Researcher: The target is a nucleotidyltransferase domain-containing protein from Spirochaetales.

Target sequence: MNEAEEIKKKLSEYFSQNEKIDTVLLFGSFSKGTFNENSDIDIAVHSQLPLDYETLSTIQTELSLLCHREIDLSDLAQAEGIFLYQIMTTGVKIKIKPTVFVKYLTKALCFKEDFLPAIEYIRREKIRRFVNG

Starting minibinder sequence: MSKEEILAQIWIKEARTPEALRQMARVNRAIRAVERPEPGASEERRARKVKRLKELLREKAALLAEVERELQEVYELLAELDAL

Modelled complex:
């Protein structure tokens, strides 16, 4: 079992004991295949109740000790825009509540889709200028 | 590559984008249908709707990725035009 699989196993076991956290995704270098022994571990977590700073800090500290790595913990409920899109489309699934996963994937894809009309207009205008110019 | 050759490649890629956008509209309509509230639905029916929604969102993500890839290729061709 390589280091990445060991980390996933440790995270799965850790979060299986925390019923308040219903969804956990790994992102960043881990999800992009650039993970190495010097990489931080980027984790997004979700709870039905708001996660305060002290709760997030405690989890982050415990995970850092467990994984022997710096942990960058993010609250999925606070993620927006490109950040949320990257988490939801590339994230490695550690623990998934299906209703939560589809909720935030919908939000991420709607964000990305909202830019399409403007991008298409700019592209067509550039093409038109070369054709007519 | 000549200006005409670059423009021809842009037109080929432009033809793909309208189809992906039409498929996106279809997927969005299906998503809206699945998301309509159904008071009194069983847990089993709600689970089926979530599963169907996940499938539709996966298809939508693939369509968005396709559009993004086509846009990138077109921008690269436009940069070649600017260099002429």
């Amino acid at each position: 079992m390589n280091e990445a699989e060991e980390i996933k196993k440790k995270l799965s076991e850790y979060f299986s004991q925390n019923e308040k956290i219903d969804t956990v995704l790994l992102f960043g270098s881990f999800s992009k295949g650039t993970f190495n022994e010097n990489s931080d571990i980027d984790i997004a977590v979700h709870s039905q109740l708001p996660l305060d700073y002290e709760t997030l800090s405690t989890i982050q500290t415990e995970l850092s000790l467990l994984c022997h790595r710096e942990i960058d913990l993010s609250d999925l409920a606070q993620a927006e825009g490109i950040f949320l899109y990257q988490i939801m489309t590339t994230g490695v699934k550690i623990k998934i509540k299906p209703t939560v996963f589809v909720k935030y994937l919908t939000k991420a894809l709607c964000f990305k889709e909202d830019f399409l009309p403007a991008i298409e207009y700019i592209r067509r205008e550039k093409i038109r200028r070369f054709v007519n110019g | 590559m000549s200006k005409e050759e670059i423009l021809a490649q842009i037109w080929i890629k432009e033809a793909r984008t309208p189809e992906a956008l039409r498929q996106m509209a279809r997927v969005n309509r299906a998503i809206r249908a699945v998301e309509r509230p159904e008071p009194g639905a069983s847990e089993e029916r709600r689970a089926r709707k979530v599963k169907r929604l996940k499938e539709l969102l996966r298809e939508k993500a693939a369509l968005l990725a396709e559009v993004e890839r086509e846009l990138q290729e077109v921008y690269e061709l436009l940069a070649e035009l600017d260099a002429l």

Modeller: None of these binders has been made or assayed, so every structure and binding effect is a prediction.

Researcher: The first step is K54->V, in the binder's second helix. What happens?

Modeller: Predicted binding is stronger, and this variant becomes the parent, the design that further mutations build on. The lysine lies against target V102, while valine only grazes F101 and V102. A small nonpolar side chain may suit this greasy patch better than a long charged one.

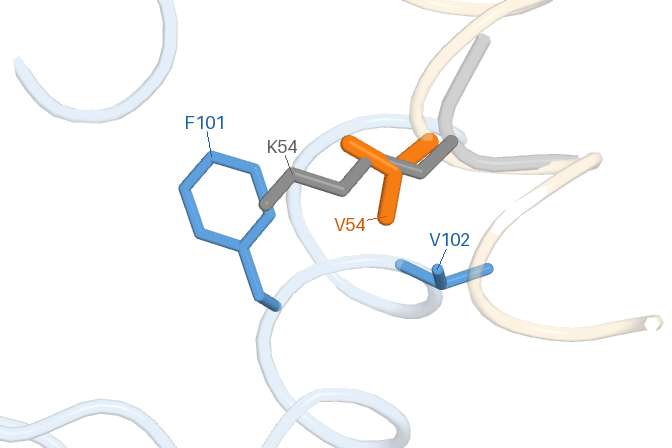
K54->V beside target F101 and V102, with the old side chain gray, the new one orange and target residues blue. Here and below, any dashes link polar atoms that lie close in one sampled model; the text counts only contacts that most of the models share.

Researcher: What about V50->W, a turn earlier?

Modeller: Computed binding goes down sharply, so valine stays. In the parent it rests on target P98. The tryptophan variant cannot be placed reliably on the target, which leaves its contacts unknown, but the large ring may simply lack room.

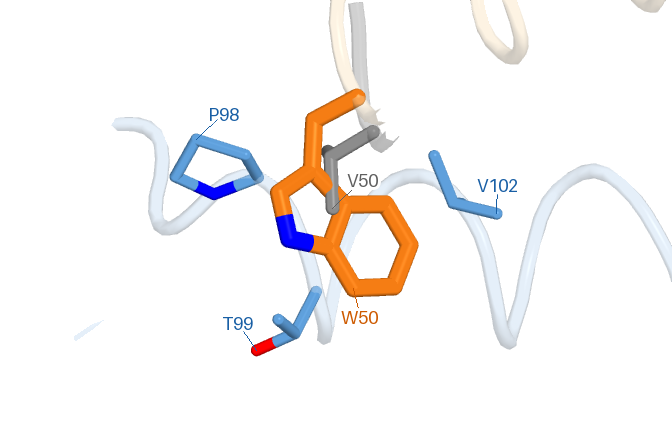
V50->W with target P98, T99 and V102.

Researcher: How does K60->Y fare, further along that helix?

Modeller: It makes predicted binding much weaker and is dropped. The lysine lays its chain on target L109 and forms a salt bridge with E113. Tyrosine cannot supply that positive charge, a plausible cause, although the mutant's position is too uncertain to confirm it.

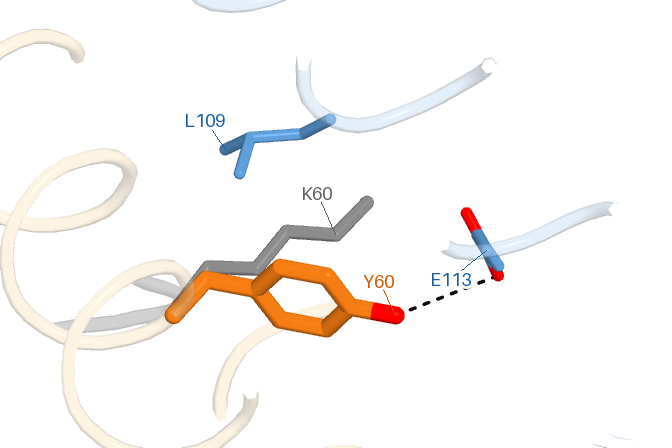
K60->Y with target L109 and E113.

Researcher: And E14->I, in the first helix?

Modeller: There is a large fall in computed binding, and the parent stands. Binder E14 pairs with the charge of target R123 and leans on I127. No dependable arrangement emerges for the isoleucine variant, but its side chain cannot form a salt bridge, which probably contributes.

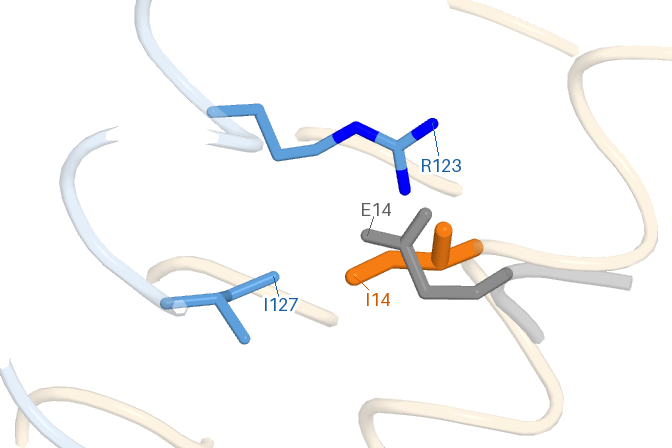
E14->I with target R123 and I127.

Researcher: Back in the second helix, what does L64->F do?

Modeller: Predicted binding is weaker, so leucine remains. It touches target L109, E113 and L116. Phenylalanine keeps these and adds K112, while binder M24 reaches target L116 and binder V50 reaches target T99. These contacts don't explain the decline, and they show that touching more of the target need not help.

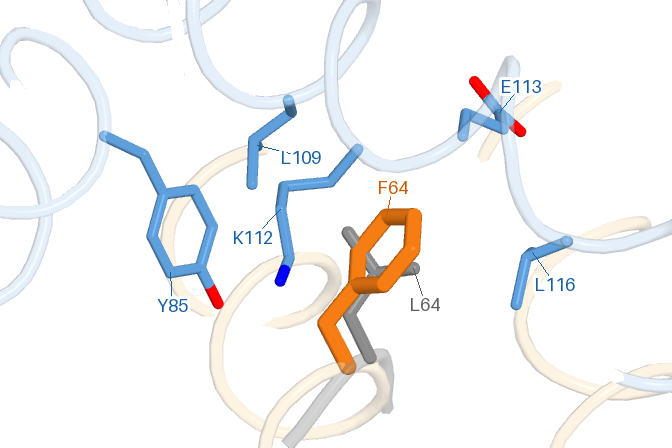
L64->F among target Y85, L109, K112, E113 and L116.

Researcher: What comes of L57->H, in the same helix?

Modeller: Computed binding drops steeply, and the mutation is set aside. The leucine nestles among target V102, L105, T106 and L109, a mostly hydrophobic helix face. The histidine variant has no trustworthy placement. Burying a polar ring without hydrogen-bond partners is generally costly, and that may be the trouble here.

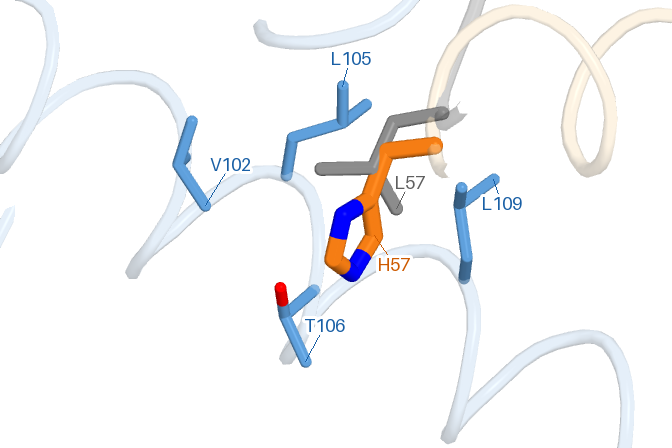
L57->H with target V102, L105, T106 and L109.

Researcher: And next door, R58->E?

Modeller: Computed binding goes up, giving a new parent that also carries V54. The arginine has no lasting contact with the target, whereas glutamate forms a salt bridge with target K93 and lies against F101. Reversing the charge likely turns a poor match for K93 into an attraction. Elsewhere, binder M24 picks up target E113 as binder L64 loses it, and binder V50 gains target T99.

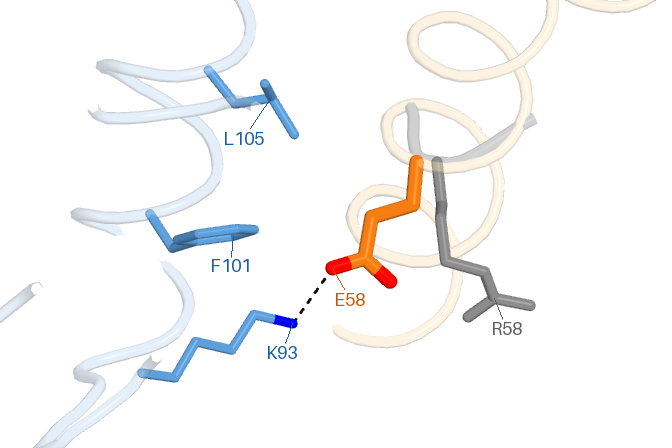
R58->E with target K93, F101 and L105.

Researcher: What is the effect of V67->Y, also in the second helix?

Modeller: Predicted binding is stronger, and tyrosine is carried forward. Valine only brushes target L116. The longer aromatic side chain covers target L116, I119 and E120 and hydrogen-bonds to E120, so it seems to fill a gap while satisfying a polar neighbor. Binder K60 also settles against target E113.

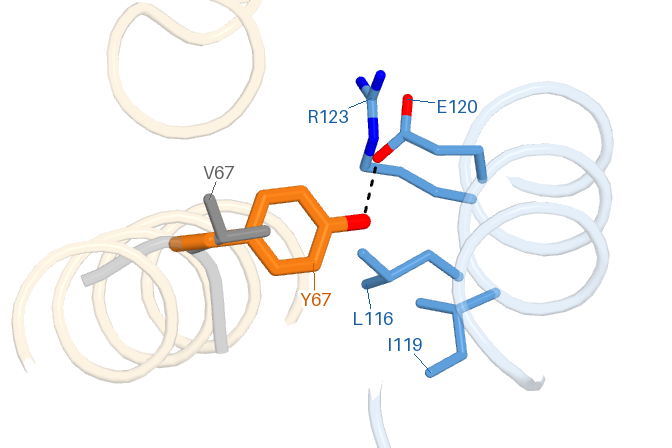
V67->Y with target L116, I119, E120 and R123.

Researcher: How about L7->K, early in the first helix?

Modeller: Computed binding is essentially unchanged, and the parent keeps leucine. Neither side chain engages the target steadily, which may be why the charge is tolerated. Binder D82 loses touch with target F130 at no evident cost.

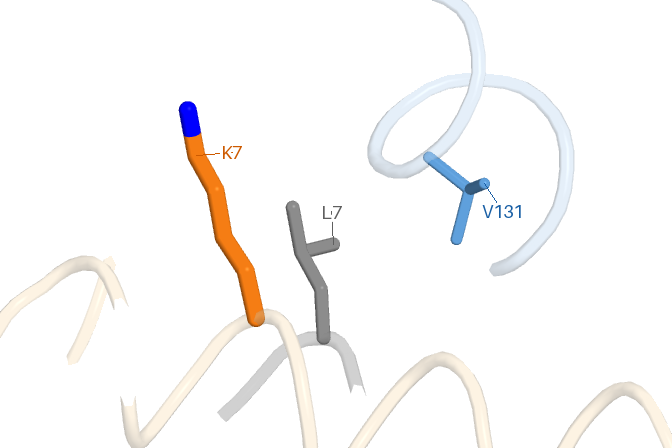
L7->K with target V131.

Researcher: What does E14->I do on the current parent?

Modeller: Predicted binding is weaker, though less drastically than before, and glutamate stays. Isoleucine preserves the contact with target I127 but gives up the salt bridge to R123. Binder L7 gains target F130, while binder L71 and D82 lose target I119 and F130, respectively. A decline on both parents suggests that nonpolar contact cannot replace the charge pair.

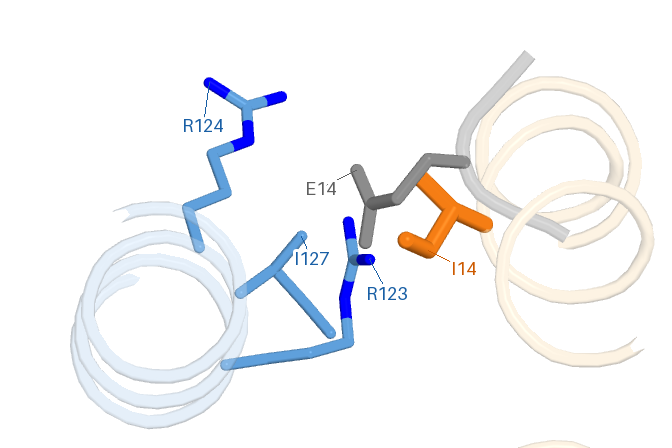
E14->I with target R123, R124 and I127.

Researcher: And L64->F on this parent?

Modeller: This time computed binding holds about level, so leucine is retained. Here it meets target Y85, K112 and L116, whereas phenylalanine meets K112 and E113. Binder E68 gains a hydrogen bond to target Y85, and binder L71 loses target I119. These shifts may offset each other. The ring's effect appears to depend on its surroundings, but it helps neither parent.

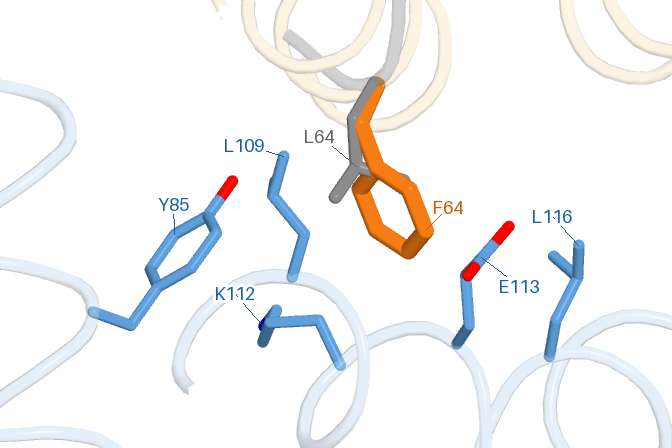
L64->F with target Y85, L109, K112, E113 and L116.

Researcher: What follows from D82->E, near the binder's C-terminus?

Modeller: Predicted binding hardly moves, and the mutation is not adopted. Both acids rest against target F130, so the extra methylene apparently offers nothing new.

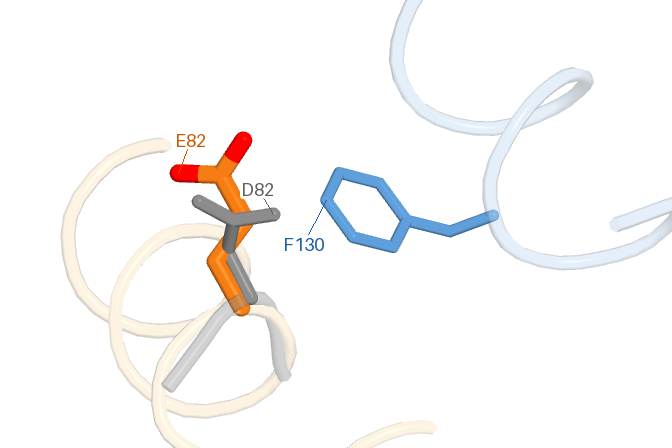
D82->E beside target F130.

Researcher: How does I10->W turn out, in the first helix?

Modeller: Computed binding goes down, leaving the parent as it is. Isoleucine skims target I127, while tryptophan presses on I127 and V131. At target F130, binder L7 comes into contact and binder D82 drops away. Accommodating the bulky ring might carry a cost, but the contacts give no clear reason.

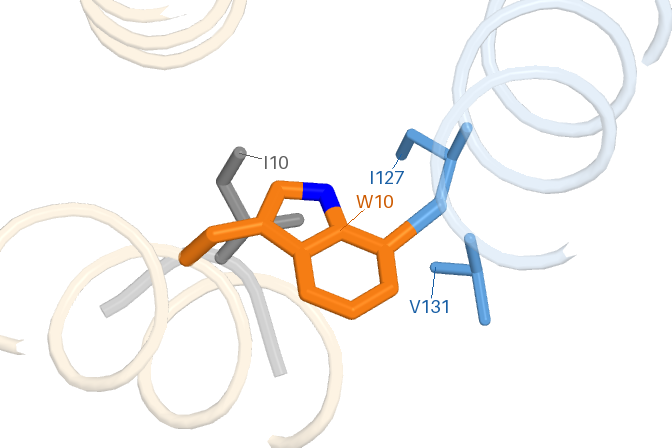
I10->W with target I127 and V131.

Researcher: And P18->D, further along that helix?

Modeller: The step brings stronger predicted binding, and this variant takes over as parent. Proline has no stable target contact, but aspartate forms a salt bridge with target R123, joining binder E14. Binder L7 and I10 gain target F130, and binder W11 gains target I127. Meanwhile, binder L64, L71 and D82 lose target L116, I119 and F130, respectively. The new charge pair probably helps, and removing proline may also let the first helix sit differently. This mutation cannot separate those effects.

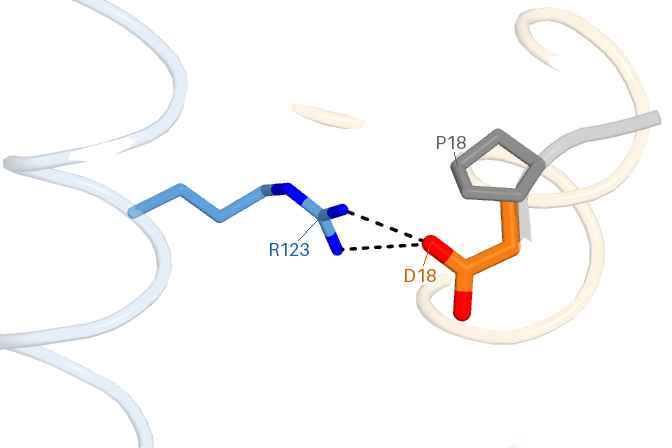
P18->D beside target R123.

Researcher: What happens with W11->V, in the same helix?

Modeller: Computed binding stays much the same, and tryptophan is kept. It spreads over target I127, F130 and V131, while valine makes no persistent contact. The contacts don't account for this tolerance, a reminder that a well-packed residue can be dispensable.

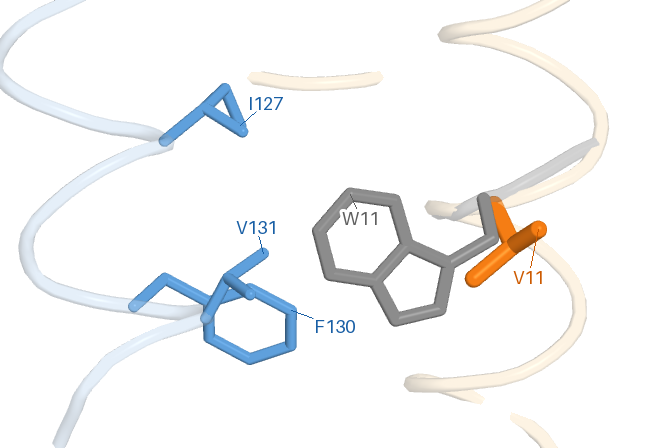
W11->V with target I127, F130 and V131.

Researcher: And L53->W, in the second helix?

Modeller: There is no real change in predicted binding, so the parent keeps leucine. Either side chain lies on target V102. The added bulk seems to fit without finding another partner.

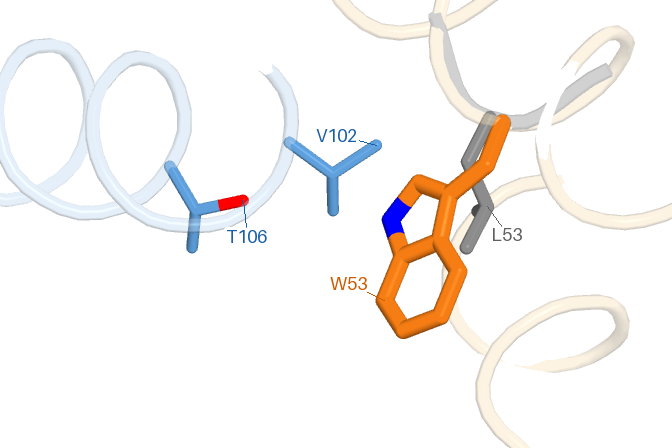
L53->W with target V102 and T106.

Researcher: What does Y75->I do, further along the second helix?

Modeller: Predicted binding is weaker, so tyrosine stays. It lies against target K126, whereas isoleucine has no consistent partner. Binder L7, I10 and W11 also lose the contacts they gained with D18, while binder L64, L78 and D82 pick up target L116, I127 and F130, respectively. The ring's reach may help hold both helices in a favorable position.

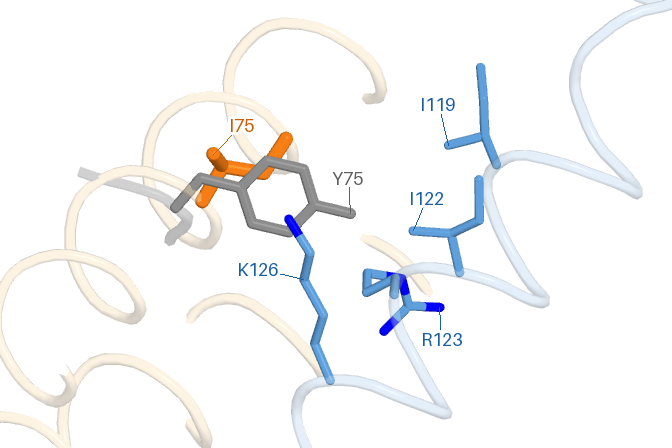
Y75->I with target I119, I122, R123 and K126.

Researcher: Which design ranks highest overall?

Modeller: The one carrying P18->D, K54->V, R58->E and V67->Y. Its predicted binding is far stronger than the starting design's, and its interface is modelled with confidence.

Its sequence: MSKEEILAQIWIKEARTDEALRQMARVNRAIRAVERPEPGASEERRARKVKRLVELLEEKAALLAEYERELQEVYELLAELDAL

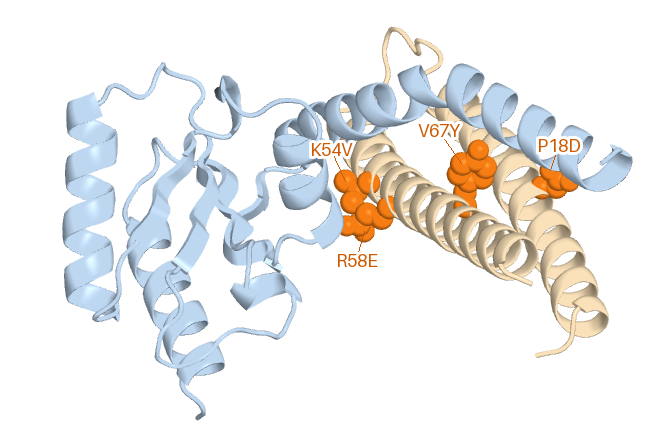
The whole final complex, with the target pale blue, the binder pale orange and side chains that differ from the start as orange spheres.

Researcher: So what does this target want from a binder?

Modeller: The predictions favor modestly sized nonpolar side chains at binder V50, V54 and L57, facing the target's hydrophobic stretch from P98 to L109. They also favor complementary charges: binder E58 for target K93, binder K60 for target E113, and binder E14 and D18 for target R123. Tyrosine suits binder position 67, where it packs and hydrogen-bonds to target E120, and position 75, where it reaches target K126. Binder N28, E68, L78 and L81 also line the interface, though no mutation probes them.

The changes to avoid, going by the predictions, are tryptophan at binder positions 10 and 50, histidine at 57, isoleucine at 75 and loss of the charge at 14 or 60. Phenylalanine at 64 is neutral at best, while positions 7, 11, 53 and 82 tolerate the substitutions tried. Extra bulk alone does not raise computed binding, and the gains come with side chains whose chemistry matches the neighboring target surface.